# Reshaping a minibinder against aminoacylase 1

Our target was aminoacylase 1, an enzyme that removes acyl groups from N-acylated amino acids. The site was a largely hydrophobic stretch of beta strand, together with the neighbouring loops and helical surface.

The target sequence: QTSKRVQNGPGTEDPSATLFREYLRLKTVHPEPDYDAAVRFLERIAEELALPMKKVEVCPGRVVAIITWVGSRPELKSVMLNSHTDVVPVYEEHWKHDPFAAVKDEHGNIYGRGSQDMKCVTIQYIEAIRRLKAAGKRFSRTIHLTFVPDEEVGGHKGMETFVKHPEFQKLNIGFALDEGLANPTNAYTVFYGERNPWCEYHICQ

The starting minibinder, 81 residues long: QSHKESYTVYMELPEQDDKVIILDAEYEEDDDGNKKLEMTATVRDPDDNVIRTVTATRSAKGEPLTLTVPVLDRVITATMF

Structure prediction before any mutation:
């Protein structure tokens, strides 16, 4: 008898998919979302990216996490990539798989609550930054990845309070991106381009 | 005298035949606080051919200015502060 451990699928799983599945297993589901687990996950990510992370408690028990990649011209207004950590409740009796087991089938489909709204976007932002840093890219503007709680319950103890918080003003946000989904999506990598130059034209010189 | 800013974001879509969405945001604010935001979402295939262009614009006075652009199977929301 031979004793051999066989890796799943054709070789090893893509690290981004492994990270995504790890995130999906975190039970950030209402009414008692495990935000502490989400924050610990993000702290590890910030450490892996060698980027600073700030935690802003906007309400008791409600923390906004902010991972910052300082640009070469930090005086310029920054860009915010926003995603939320919470997911809507599940009715387990209607699920084929455990909604928090992040099951991957033979075709590579990953199942889980929040896989479309919005944990996939969070991972896409993180992996885009990882790839850009590994490639030696530098942007003039600072990029803030913000991870907010309670979006699925109206955001009153999350983004709504955060934008009024003094720490939000310190981010100096010029442009914020928040992806919503009209349908399930295969959205992937977000890559930041350079700012276009300011132009002014005078009629008749 | 007006203040102008612009931003470009690329979104790669490997699950949609390696299409790319290029989001261009053009922002203008005059001395009276009138703001205009124009967002153009350009969809390109991997051969760099433009498949689709969606443009939306919004003008307002006050803060902040938010604009939503639906493109392909996505809804992209941008806010200018």
């Amino acid at each position: 008898q031979t004793s051999k451990r066989v890796q799943n699928g054709p070789g090893t799983e893509d690290p981004s998919a492994t990270l995504f599945r790890e995130y999906l297993r975190l039970k950030t589901v209402h009414p008692e979302p495990d935000y502490d687990a989400a924050v610990r996950f993000l702290e590890r990510i910030a450490e892996e990216l060698a980027l600073p992370m700030k935690k802003v408690e906007v309400c008791p028990g409600r923390v906004v996490a902010i991972i910052t990649w300082v640009g070469s011209r930090p005086e310029l207004k920054s860009v915010m990539l926003n995603s939320h950590t919470d997911v809507v409740p599940v009715y387990e009796e209607h699920w084929k798989h455990d909604p928090f087991a992040a099951v991957k089938d033979e075709h590579g489909n990953i199942y889980g609550r929040g896989s479309q709204d919005m944990k996939c976007v969070t991972i896409q932002y993180i992996e885009a930054i990882r790839r850009l840093k590994a490639a030696g890219k530098r942007f003039s503007r600072t990029i803030h990845l913000t991870f907010v709680p309670d979006e699925e319950v109206g955001g009153h103890k999350g983004m709504e309070t955060f934008v009024k918080h003094p720490e939000f003003q310190k981010l100096n946000i010029g442009f914020a991106l928040d992806e919503g989904l009209a349908n399930p999506t295969n959205a992937y990598t977000v890559f930041y381009g350079e700012r276009n130059p300011w132009c002014e034209y005078h009629i008749c010189q | 005298q007006s203040h102008k800013e612009s931003y470009t974001v690329y979104m790669e879509l490997p699950e949609q035949d390696d299409k790319v969405i290029i989001l261009d945001a053009e922002y203008e604010e005059d001395d009276d606080g009138n703001k205009k935001l124009e967002m153009t979402a350009t969809v390109r295939d991997p051969d760099d051919n433009v498949i689709r262009t969606v443009t939306a614009t919004r003008s307002a006075k006050g803060e902040p200015l938010t604009l939503t652009v639906p493109v392909l199977d996505r809804v992209i929301t941008a806010t200018m502060f």

At the outset, the binder's sixth strand lay alongside the target, with Val75, Thr77 and Thr79 making backbone hydrogen bonds to target Gly180, Asp178 and Ala176. Several binder side chains gathered around target Phe175.

Each variant was made from the best design so far, which we'll call the reference, and compared with it. All structures and effects here came from computation, and none was measured in an experiment.

## V9S and A78R

We begin with binder Val9, which grazed target Phe175 and Leu177, and Ala78, which rested against Phe175. The predicted effect of swapping both was strongly negative. No reliable binding arrangement emerged, plausibly because a hydroxyl and a long, charged side chain suited this greasy patch poorly.

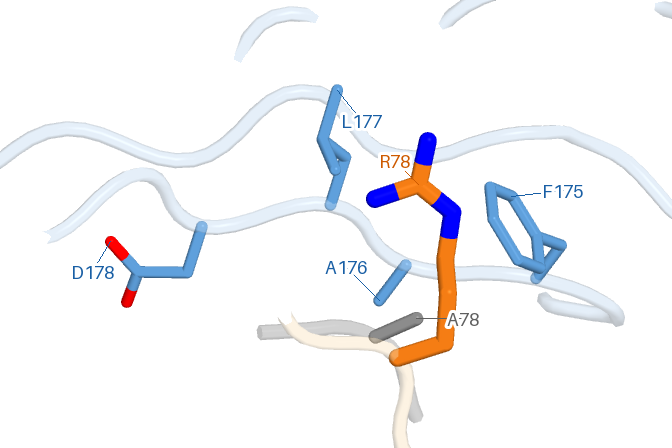
A78R overlaid on the earlier pose, with the old side chain in gray, the new one in orange and target Phe175 to Asp178 in blue. Only one of the repeated predictions is pictured each time, with dashes for its possible hydrogen bonds; the text counts only contacts that most of the models share.

## P14A and Q16A

Next came two binder loop residues, Pro14 and Gln16, neither in lasting contact with the target. Predicted affinity hardly moved. The binder shifted, Ala14 brushed target Gln124, and binder Met11 left target Glu179. The starting design remained the reference.

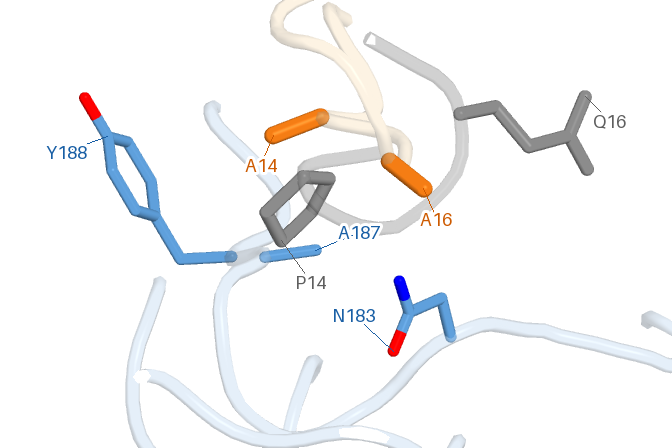
P14A and Q16A near target Asn183, Ala187 and Tyr188, with the old binder overlaid on the new pose.

## E12D, D73F and A78S

Binder Glu12 formed a salt bridge with target Arg131, Asp73 skimmed target Ala182 and Asn183, and Ala78 met target Phe175. With all three swapped, predicted affinity fell sharply. The complex could not be modelled with confidence. A polar serine beside Phe175 may have contributed, though no swap was isolated.

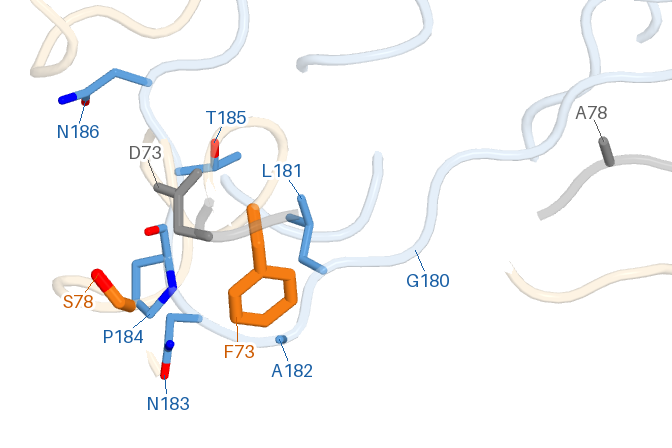
D73F and A78S overlaid on the earlier pose, with target Gly180 to Asn186.

## S2L and Y7P

In the binder's first strand, Ser2 had no regular partner, whereas Tyr7 nestled against target Val79, Arg141, Gly174 and Phe175. This pair was expected to reduce affinity greatly, and it left the binder's placement uncertain. Proline removes both the aromatic ring and a backbone hydrogen-bond donor, so it likely disturbed the packing and the strand together.

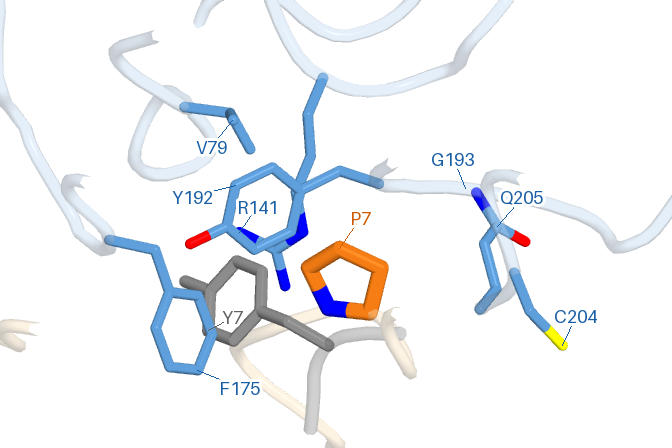
Y7P, with target residues including Val79, Arg141 and Phe175.

## P14N and F81Q

Binder Pro14 lay clear of the target. The terminal Phe81, however, sat against target Phe168, Ile173 and Ala176, its backbone hydrogen-bonded to Gly174. Predicted affinity was far lower for this variant, which had no dependable pose. Polar glutamine was probably a poor substitute for a ring in that hydrophobic pocket.

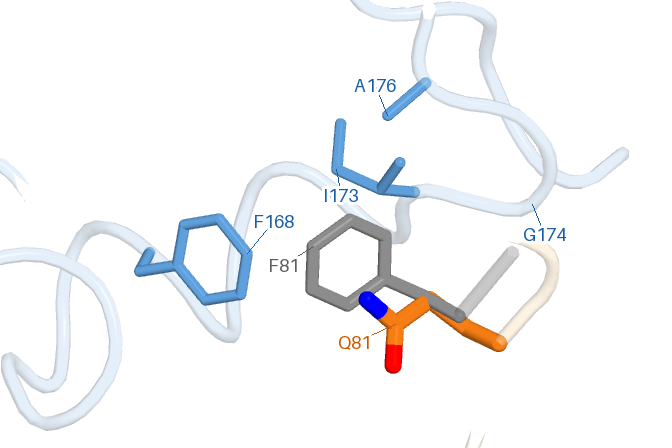
F81Q beside target Phe168, Ile173, Gly174 and Ala176.

## E5L, A78L and M80I

Here binder Glu5 leaned on target Lys77 in a salt bridge, while Ala78 and Met80 both touched target Phe175. The predicted effect was negative. In a shifted pose, Leu78 and Ile80 still reached Phe175, but Leu5 had no partner. Either the lost charge pair or the reshaped packing could explain the decline.

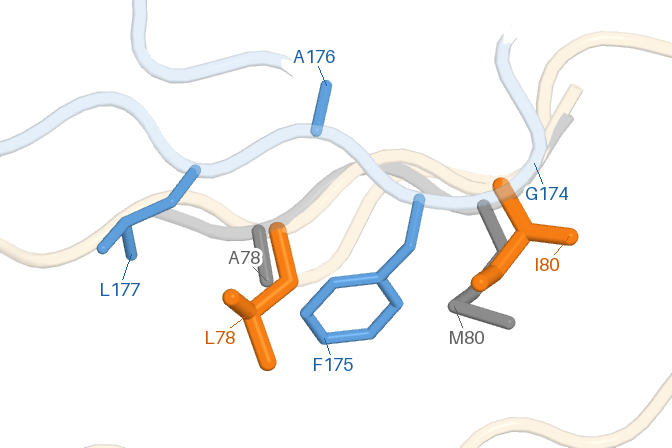
A78L and M80I alongside target Gly174 to Leu177.

## Q1N, Y10Q and R74E

Of binder Gln1, Tyr10 and Arg74, only the arginine engaged the target, through a salt bridge to Glu179. Predicted affinity dropped steeply, and no convincing complex formed in the model. Reversing the charge may have set two carboxylates against each other, although the other swaps could also have mattered.

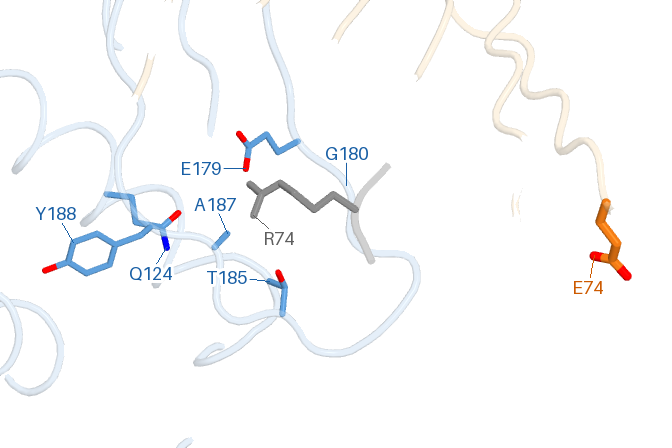
R74E overlaid on the earlier pose, near target Gln124, Glu179 and Gly180.

## T8Y and Y10F

Now consider Thr8 and Tyr10, both in the binder's first strand and neither consistently touching the target. Swapping them had a strongly negative predicted effect. The binder could no longer be placed reliably, and the original contacts don't explain why.

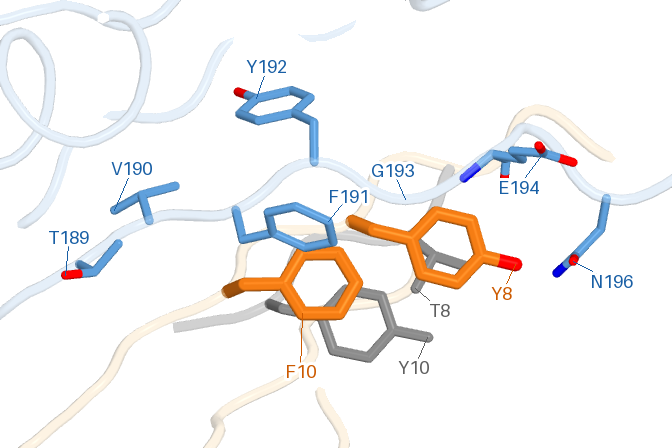
T8Y and Y10F overlaid on the earlier pose, with target residues including Phe191 and Tyr192.

## Y7Q and T8K

This variant swapped binder Tyr7, with its contacts to target Val79, Arg141, Gly174 and Phe175, and its unengaged neighbour Thr8. Predicted affinity was probably lower. Gln7 kept only Phe175, and Lys8 found no partner. As the pose moved, binder Tyr27 reached Phe175, Met80 left it, and Glu5 lost its bridge to target Lys77. Glutamine seemingly could not cover the surface that the ring had.

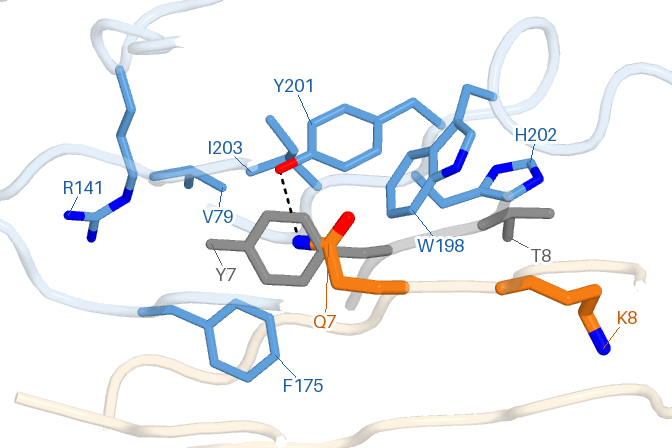
Y7Q and T8K, with target residues including Val79, Arg141 and Phe175.

## K4L, E12W and P14I

Binder Lys4 and Pro14 had no persistent contacts, while Glu12 paired with target Arg131. Making all three more hydrophobic was expected to reduce affinity severely. With no trustworthy pose to inspect, we can only suspect the bulky tryptophan or the broader loss of surface charge.

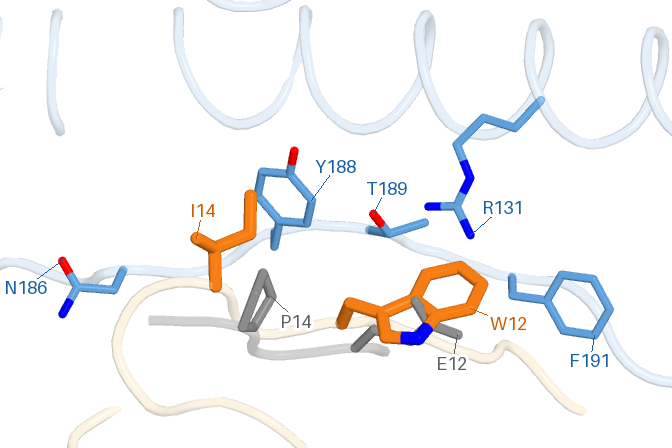
E12W and P14I overlaid on the earlier pose, near target Arg131, Tyr188 and Phe191.

## P14A and D73M

These swaps lay in binder loops, at the unengaged Pro14 and at Asp73, which lightly touched target Ala182 and Asn183. Predicted affinity fell. Met73 only grazed Ala182, and the shifted binder lost its contacts from Met11 to target Glu179 and from Glu12 to target Arg131. Since P14A had been tolerated alongside Q16A, methionine was the likelier cause.

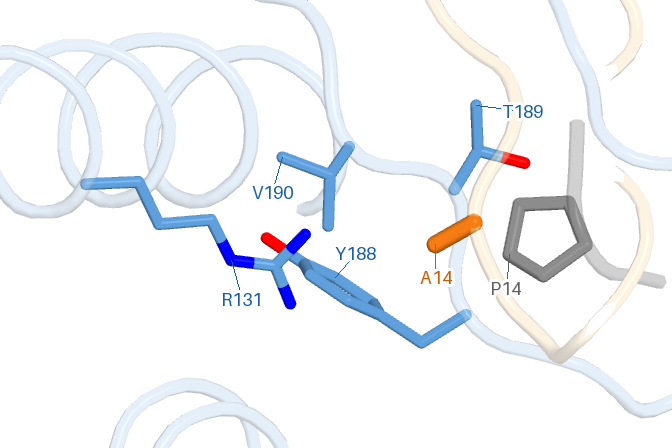
P14A, with target Arg131 and Tyr188 to Val190.

## K4R and R74H

Binder Lys4 stood apart from the interface, and Arg74 held its salt bridge to target Glu179. The predicted effect was about neutral, so the reference stayed. Arg4 remained unengaged, and His74 hydrogen-bonded to Glu179, while binder Met11 lost touch with that residue. A hydrogen bond could apparently stand in for the charge pair.

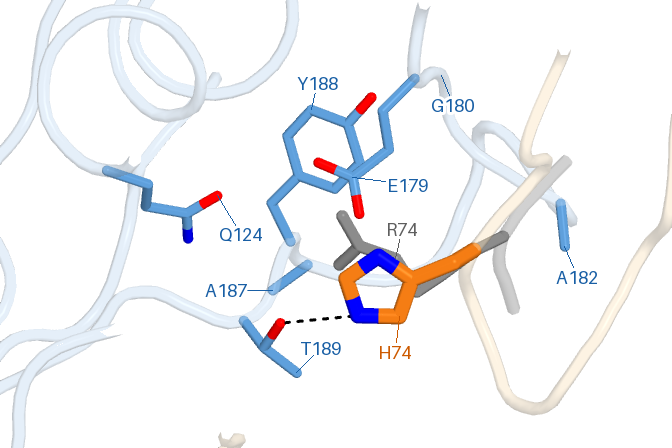
R74H, with target residues including Gln124, Glu179 and Gly180.

## D73Y and F81W

Binder Asp73 sat at the fringe by target Ala182 and Asn183, and Phe81 occupied the pocket of target Phe168, Ile173 and Ala176. Predicted affinity was essentially unchanged, and neither swap was kept. Trp81 retained the pocket contacts without the backbone bond to target Gly174, while Tyr73 gained one to Ala182. In the shifted pose, binder Arg74 met target Leu181 and Glu12 parted from target Arg131. Gains and losses may have cancelled.

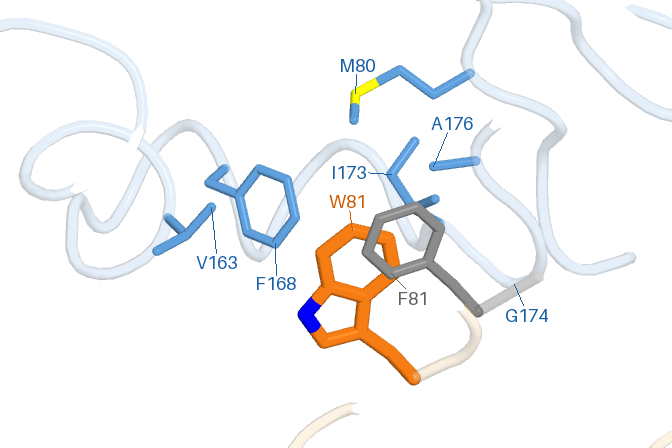
F81W among target Met80, Val163, Phe168, Ile173 and Ala176.

## Y7V, E12R and L23D

Binder Tyr7 covered the patch around target Val79 and Phe175, Glu12 bridged to target Arg131, and Leu23 just reached target Phe175 and Leu177. Predicted affinity was much lower, with no well-defined complex. Each swap offered a possible reason: a lost ring, an arginine facing an arginine, and a carboxylate beside hydrophobic surface.

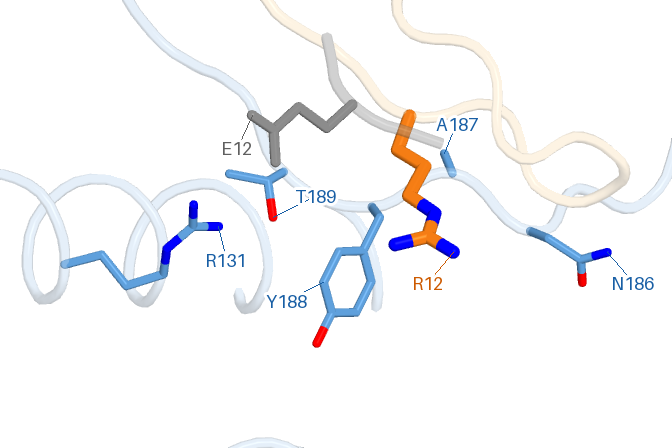
E12R overlaid on the earlier pose, with target Arg131 and Asn186 to Thr189.

## D18N and A78G

Asp18, in the binder's second strand, had no stable contact, while Ala78 pressed its methyl group against target Phe175. Predicted affinity rose, and this variant became the reference. Asn18 stayed unengaged, and Gly78 only brushed target Phe175 and Ala176. The binder repositioned, with Met11 trading target Glu179 for Tyr201. Removing the methyl may have let the sheet settle more comfortably around Phe175, but neither swap was tested alone.

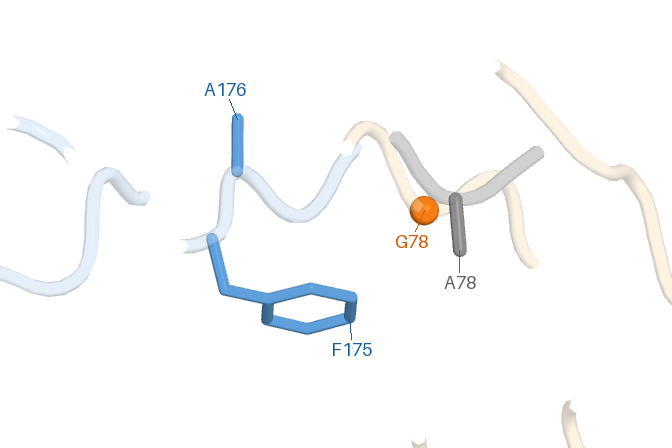
A78G beside target Phe175 and Ala176.

## S6T and G62N

With D18N and A78G carried forward, binder Ser6 made glancing contact with target Arg141 and Gln205, and loop residue Gly62 had no regular partner. Swapping them left predicted affinity about level. Thr6 still skimmed Arg141 and Asn62 added no contact, so the interface changed little. The reference stood.

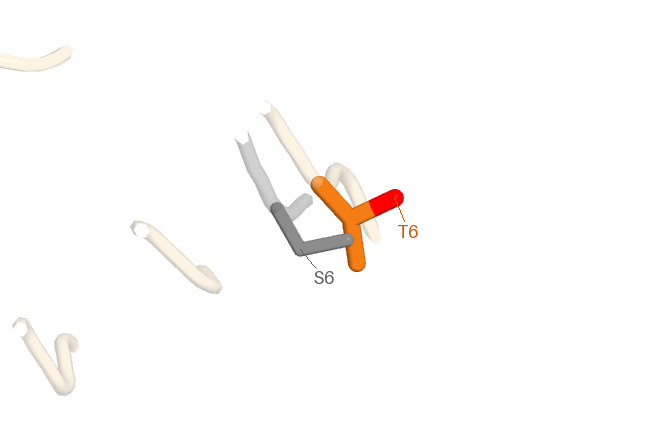
S6T, with no target residue near enough to be drawn.

## S6T, Y27S and R44K

Binder Ser6, lightly touching target Arg141 and Gln205, was swapped together with Tyr27 and Arg44, unengaged residues of the second and third strands. The predicted effect was positive, and all three were kept. Thr6 grazed Arg141, and Ser27 and Lys44 made no lasting contact.

The main changes were elsewhere. Binder Leu37 and Met39 closed onto target Phe175, Glu5 switched its salt bridge from target Lys77 to Arg141, and Val75 slipped off target Leu181. The benefit was therefore probably indirect. S6T had made little difference alongside G62N, which points toward the other swaps or the combination.

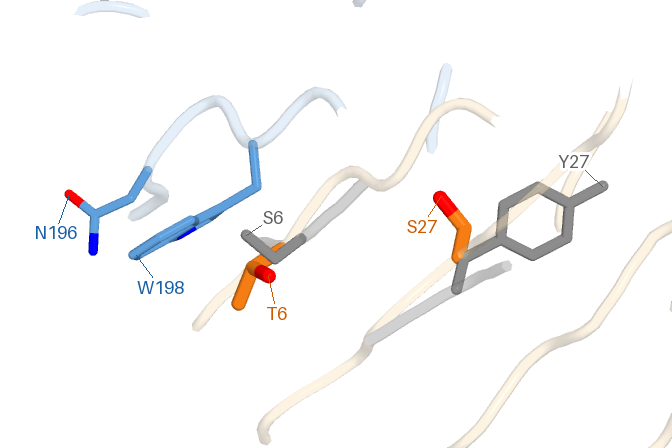
S6T and Y27S, with target Asn196 and Trp198.

## S6T, D18N, Y27S, R44K and A78G together

That last variant was the best overall. It carried five swaps, its interface was confidently modelled, and its predicted affinity was far higher than that of the starting design.

The final sequence: QSHKETYTVYMELPEQDNKVIILDAESEEDDDGNKKLEMTATVKDPDDNVIRTVTATRSAKGEPLTLTVPVLDRVITGTMF

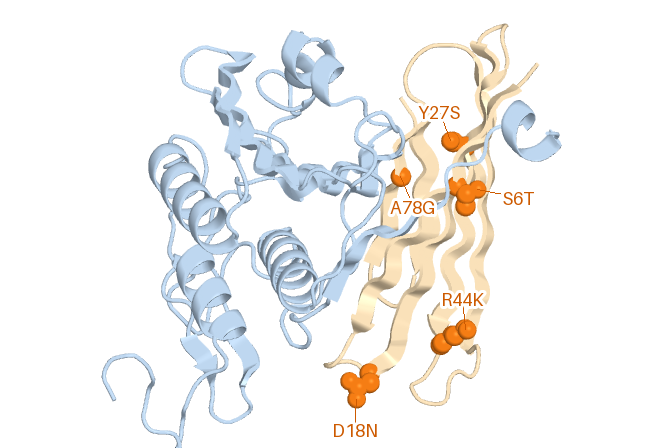
The whole final complex, with the target in pale blue, the binder in pale orange and the side chains that differ from the start as orange spheres.

So what did this target want? The predictions favored a binder strand paired with the target's backbone, through Thr77 to target Asp178 and Thr79 to target Ala176. They also favored a hydrophobic cradle for target Phe175, built from binder Tyr7, Leu23, Ala25, Leu37 and Met39, with Met11 against target Leu177. At binder position 78, glycine or alanine appeared in the better designs, although that position was never changed alone.

Aromatic rings were preferred at two binder positions. Tyr7 spread across target Val79, Arg141, Gly174 and Phe175, and Phe81 filled the pocket of target Met80, Val163, Phe168, Ile173 and Ala176, where tryptophan also seemed acceptable. Charge pairs looked more adaptable: binder Glu5 could pair with either of two basic target residues, position 74 tolerated histidine, and the Glu12 bridge could be lost, though every variant that replaced Glu12 itself fared badly.

As far as combined swaps can tell us, the predictions argued against proline in the binder's first strand, an acid facing target Glu179, and polar or charged replacements around target Phe175 or in the pocket that held binder Phe81. They also called for care with strand positions outside the interface, where swaps accompanied both a rise and a steep fall in predicted affinity.